The target is a bacterial nucleotidyltransferase substrate binding protein.

Target sequence: MEYDLYRSAVIKEFEIILEQSGKLLKKILLPYFHSKKAVDRLVFKDIFRYAGQHGLLNIEEVERWLNYRDNRNITAHDYGFDLAEHTIPLIPLFIEDVNKLIMVINNESQG

Starting antibody Fv, with heavy chain (HC) and light chain (LC) each numbered sequentially: VH: EVQLEQSGAELMKPGASVKISCKATGYTFTKYWMEWIKQRPGHSLEWIGEIAIARGKAYYNEKVKGKVTFTADASSNTAYMQLSSLTSEDSAVYYCARNSKNSNYWGQGTTLTVSS VL: DIELTQSPATLSVTPGDSVSLSCRASQSITQVLHWYQQKSHESPRLLIKYTSTLLSGIPSRFSGSGSGTDFTLSINSVETEDFGVYFCQQRLKYPYTFGGGTKLDIK

All structures and changes in binding described here come from computation, not from experiment.

Problem: LC Y50, in CDR-L2, packs against target R64 and hydrogen bonds to it. What does LC Y50F do?

Solution: The substitution is predicted to be severely damaging, and the starting design stays. The mutant has no reliable pose. Phenylalanine keeps the ring but lacks the hydroxyl, so a polar group probably matters here.

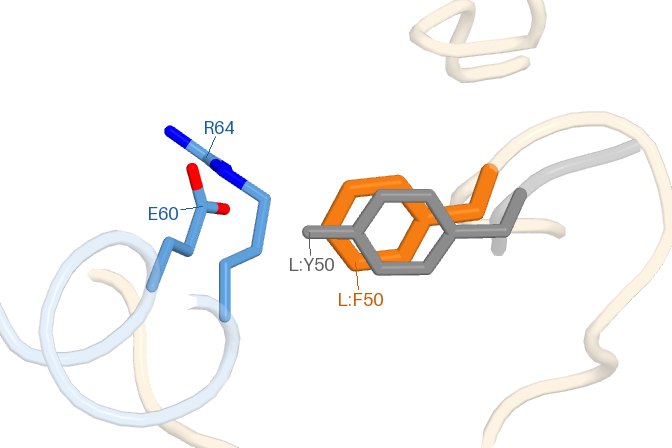
LC Y50F is shown near target E60 and R64, with the old side chain gray, the new one orange and target residues blue. Only one of the repeated predictions is pictured each time, with dashes for its possible hydrogen bonds; the text goes by what most predictions agree on, which may be fewer bonds.

Problem: LC L92, in CDR-L3, rests against target L93 and E96. Could LC L92R take advantage of the glutamate?

Solution: This mutant ranks far lower and is dropped. No trustworthy pose emerges to explain why, though a long, charged side chain may be a poor replacement for leucine against target L93.

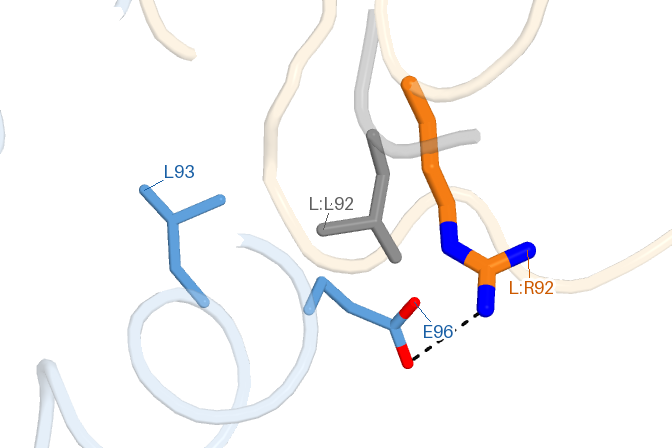
LC L92R is shown with target L93 and E96.

Problem: LC T30, in CDR-L1, touches target P92, while LC Y50 bonds to target R64. What happens when LC T30L accompanies LC Y50F?

Solution: The modelled interaction gets weaker, so neither is kept. The pose shifts, with LC L30 reaching target P92 and L93 and LC F50 only grazing R64. LC H34 and K49 gain polar contacts with target E60 and E63, respectively. The loss is smaller than with Y50F alone, suggesting that the leucine partly compensates.

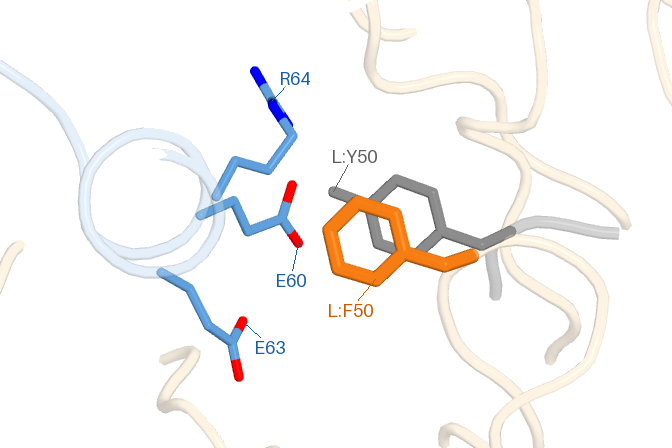
LC Y50F is shown with target E60, E63 and R64.

Problem: HC N99, in CDR-H3, hydrogen bonds to target E60. Can HC N99S do the same job?

Solution: The mutant is predicted to bind worse and is set aside. Its pose is uncertain, so it is only a guess that serine is too short to hold E60 in this arrangement.

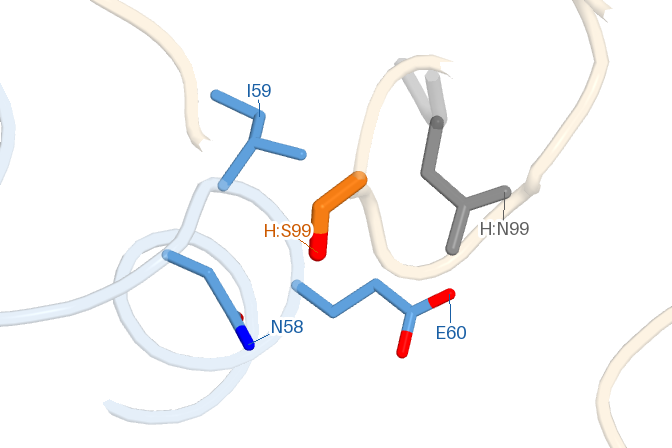
HC N99S, laid onto the earlier design's pose, is shown with target N58, I59 and E60.

Problem: HC N99 and LC Y50 hydrogen bond to target E60 and R64, respectively. How does the combination of HC N99T and LC Y50H fare?

Solution: The pair is predicted to be neutral, leaving the starting design in place. HC T99 hardly reaches E60, while LC H50 sits against target P92 and L93 and hydrogen bonds to E96. Unlike phenylalanine, histidine offers a polar ring, and its new contacts may offset the lost ones, although the individual effects cannot be separated.

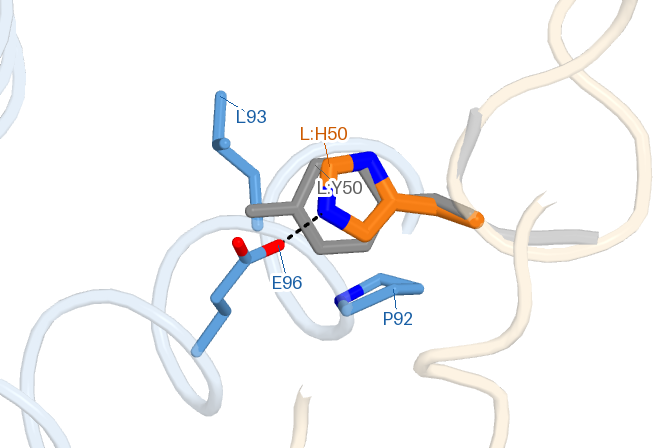
LC Y50H is shown with target P92, L93 and E96, with the old binder laid onto the new pose.

Problem: HC K101, in CDR-H3, lies against target E63, and LC T30 against target P92. What follows from HC K101S together with LC T30V?

Solution: This mutant ranks higher and becomes the best design so far, carrying both substitutions forward. HC S101 hydrogen bonds to target E60 through its backbone and side chain, and HC S100 now bonds to E60 too. LC V30 packs against target I95. A small polar residue may let CDR-H3 close around the glutamate while valine suits the nonpolar patch, but neither can be credited alone.

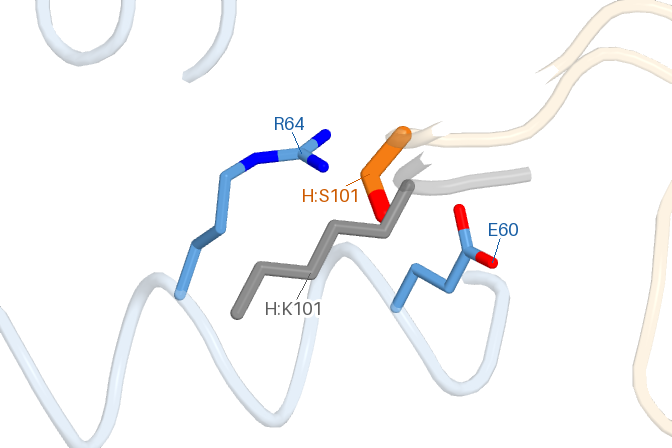
HC K101S is shown with target E60 and R64, with the old binder laid onto the new pose.

Problem: In the current pose, HC K31 of CDR-H1 leans on target I59, and their backbones hydrogen bond. Does reversing the charge with HC K31D matter?

Solution: The ranking hardly moves, and lysine stays. Aspartate preserves both the packing and the backbone bond, so this contact seems to depend little on side-chain charge.

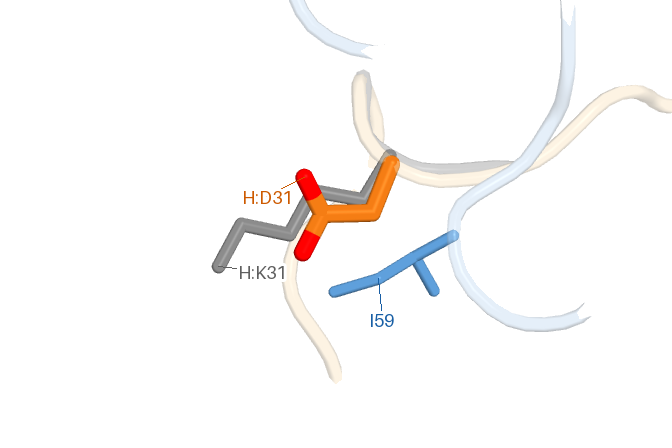
HC K31D is shown with target I59.

Problem: HC S100 hydrogen bonds to target E60. What is the effect of removing its side chain with HC S100G?

Solution: The substitution is predicted to be tolerated, though it brings no gain and is not adopted. Glycine makes only faint contact with E60. The serine's bond appears dispensable, perhaps because neighbouring HC S101 can also engage that glutamate.

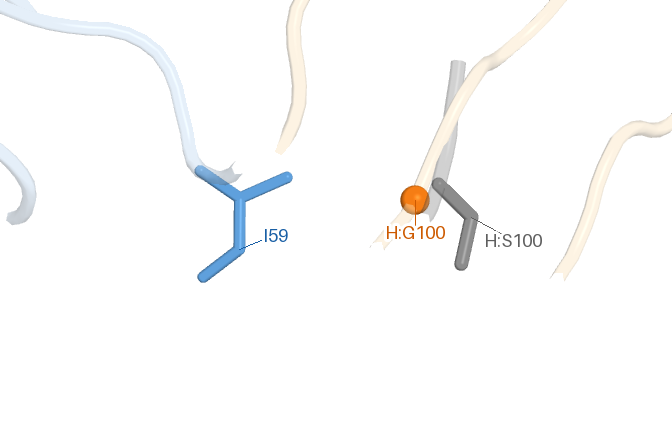
HC S100G is shown with target I59, with the old binder laid onto the new pose.

Problem: HC Y32 packs against target I59 and E60. LC Y50 now lies along target P92, L93 and E96, hydrogen bonding to the last. What comes of HC Y32W with LC Y50N?

Solution: Predicted binding is about the same, so both tyrosines remain. HC W32 extends its packing to target N58, whereas LC N50 only brushes the tyrosine's former partners. HC W33 gains a bond to the backbone of target G55, and LC L92 loses its backbone bond to target N99. Gains and losses may simply cancel.

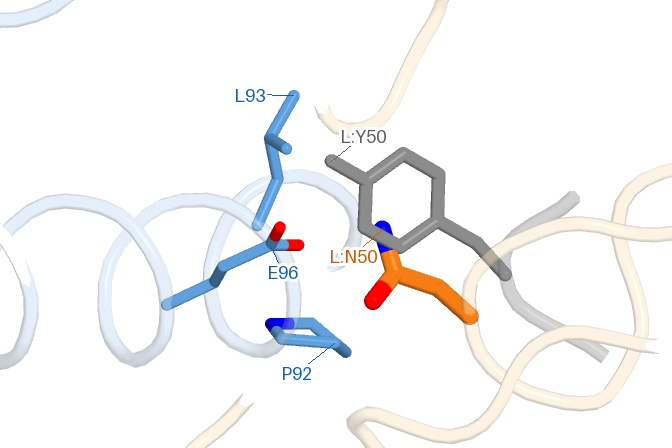
LC Y50N is shown with target P92, L93 and E96.

Problem: HC N99 no longer has a steady contact with the target. How does HC N99H compare?

Solution: Histidine is predicted to be beneficial and joins the best design so far. It packs against target K100, although the salt bridge from HC E50 to that lysine disappears. The ring probably fills space that asparagine leaves empty, a reach that the smaller serine and threonine also lack.

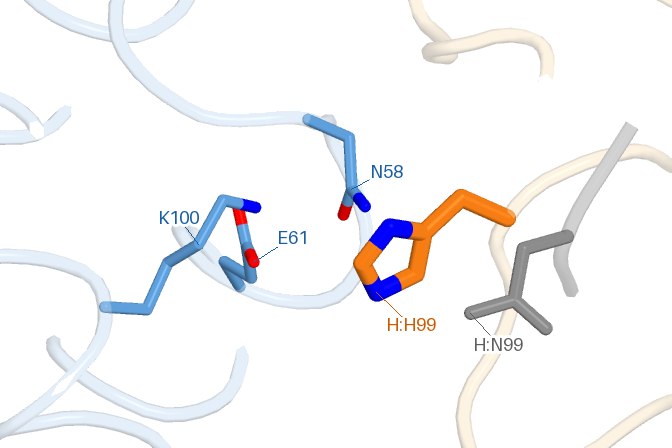
HC N99H is shown with target N58, E61 and K100.

Problem: HC S100 still hydrogen bonds to target E60. What does HC S100D do there?

Solution: The mutant ranks lower and is discarded. The aspartate just skims target I59, and the pose shifts. HC W33, A52 and A54 gain packing on target L57, G55 and H54, respectively, but HC K31 loses I59 and HC Y32 loses E60. Since glycine is tolerated, repulsion from E60 is a likelier cause than the missing hydrogen bond.

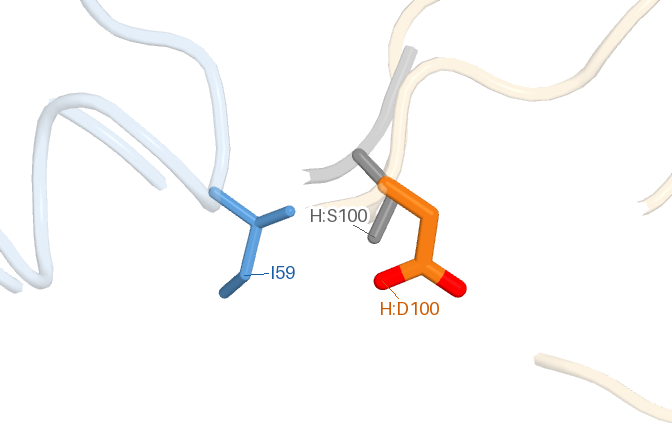
HC S100D is shown with target I59, with the old binder laid onto the new pose.

Problem: HC W33 packs against target N58, K100 and V104 and bonds to the backbone of G55. HC Y59, in CDR-H2, covers target M103 and N107. What results from HC W33Y plus HC Y59Q?

Solution: The modelled interaction gets much weaker, and the pair is rejected. HC Y33 retains only target N58, and HC Q59 finds no lasting partner. The binder shifts, gaining bonds to target E63 and R64 but losing the hold of HC K31 and Y32 on target I59 and E60. Broad aromatic surfaces probably help seat the binder on this helix, though either substitution could be responsible.

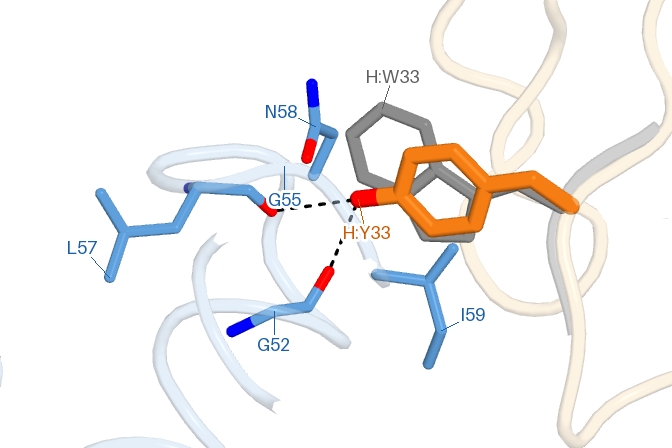
HC W33Y is shown with target G52, G55, L57, N58 and I59, with the old binder laid onto the new pose.

Problem: HC S100 bonds to target E60, while LC L54 has no consistent target contact. How does a mutant with HC S100E and LC L54I rank?

Solution: It ranks far lower, and neither substitution is retained. HC E100 presses against target E60, bringing like charges together, while LC I54 stays off the target. Repulsion is the likely cause, in line with the aspartate result, but a contribution from L54I cannot be excluded.

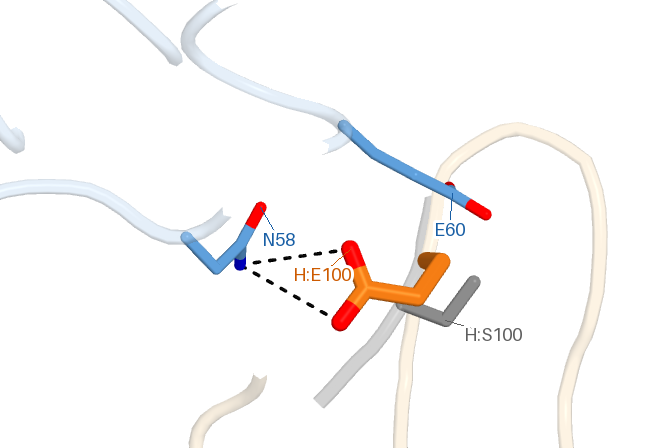
HC S100E is shown with target N58 and E60.

Problem: LC V32, in CDR-L1, sits against target P92 and E96. What does the extra carbon of LC V32L bring?

Solution: The substitution is predicted to be strongly deleterious, so valine stays. Leucine keeps those contacts and adds target I95, and LC R91 gains a salt bridge to E96. The contacts do not explain the loss; the larger side chain may fit awkwardly against the helix.

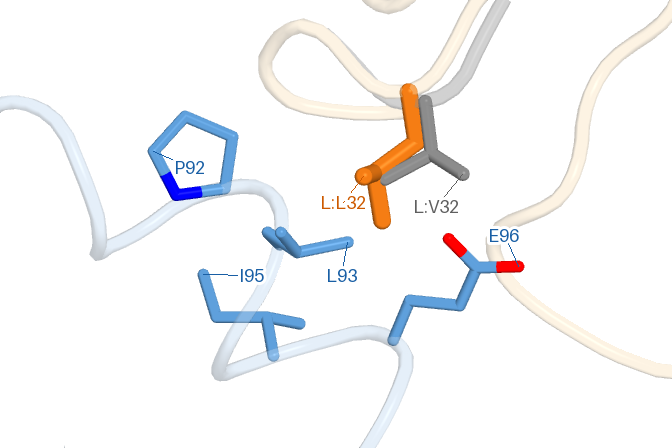
LC V32L is shown with target P92, L93, I95 and E96.

Problem: HC N102, in CDR-H3, packs against target E60. What happens with HC N102P?

Solution: The mutant is predicted to bind better and becomes the best design so far. Proline itself makes no steady target contact, but neighbouring HC S101 gives up its backbone bond to target E60 and gains a hydrogen bond to E96. The benefit is probably indirect, with proline restricting the loop to a useful shape.

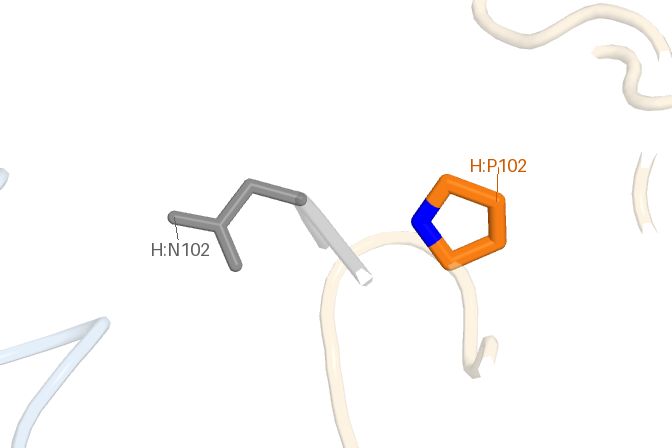
HC N102P is shown with the old binder laid onto the new pose and no target residue close enough to draw.

Problem: LC R91, in CDR-L3, now makes only marginal contact with target E96. What does LC R91N change?

Solution: Predicted binding weakens, and arginine is kept. Asparagine hydrogen bonds to target E96, and LC L92 gains packing there, but HC H99 loses target K100. That lost packing, or the removal of a positive charge near E96, may outweigh the new bond.

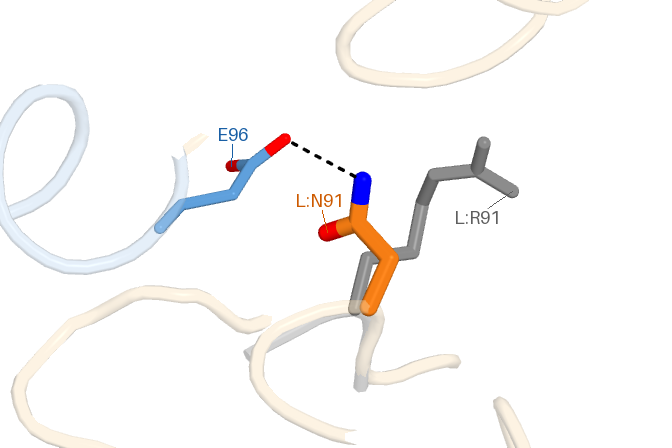
LC R91N is shown with target E96.

The best design overall carries HC N99H, K101S and N102P with LC T30V. It ranks far higher than the start, and its predicted interface is confident.

Final sequences: VH: EVQLEQSGAELMKPGASVKISCKATGYTFTKYWMEWIKQRPGHSLEWIGEIAIARGKAYYNEKVKGKVTFTADASSNTAYMQLSSLTSEDSAVYYCARHSSPSNYWGQGTTLTVSS VL: DIELTQSPATLSVTPGDSVSLSCRASQSIVQVLHWYQQKSHESPRLLIKYTSTLLSGIPSRFSGSGSGTDFTLSINSVETEDFGVYFCQQRLKYPYTFGGGTKLDIK

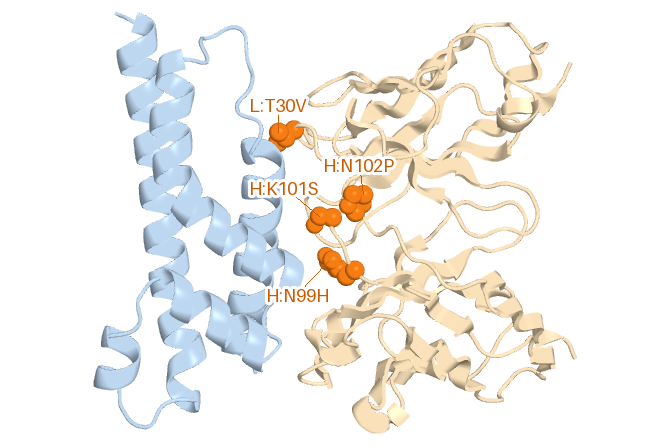
The final complex is shown with the target pale blue, the binder pale orange and side chains that differ from the start as orange spheres.

Against this target, the predictions favor neutral or positive groups around E60. HC R98 forms a salt bridge with it, HC S100 hydrogen bonds to it, and HC Y32 packs alongside. A small polar HC S101, apparently positioned by HC P102, links target R64 and E96.

Along target K100, M103, V104 and N107, the predictions favor rings: HC H99, W33 and Y59, and LC Y94. The patch at target P92, L93, I95 and E96 appears to suit compact valines at LC 30 and 32, leucine at LC 92, and a side chain able to hydrogen bond at LC 50. In the final model, HC R55 also pairs with target E108, and HC K31 holds target I59 through a backbone bond that seems indifferent to side-chain charge.

The predictions argue against acids at HC 100, phenylalanine at LC 50, leucine at LC 32, arginine at LC 92, asparagine at LC 91, and shrinking HC W33 and Y59 together. Extra contacts alone are a poor guide here, since several mutants gain them and still rank lower.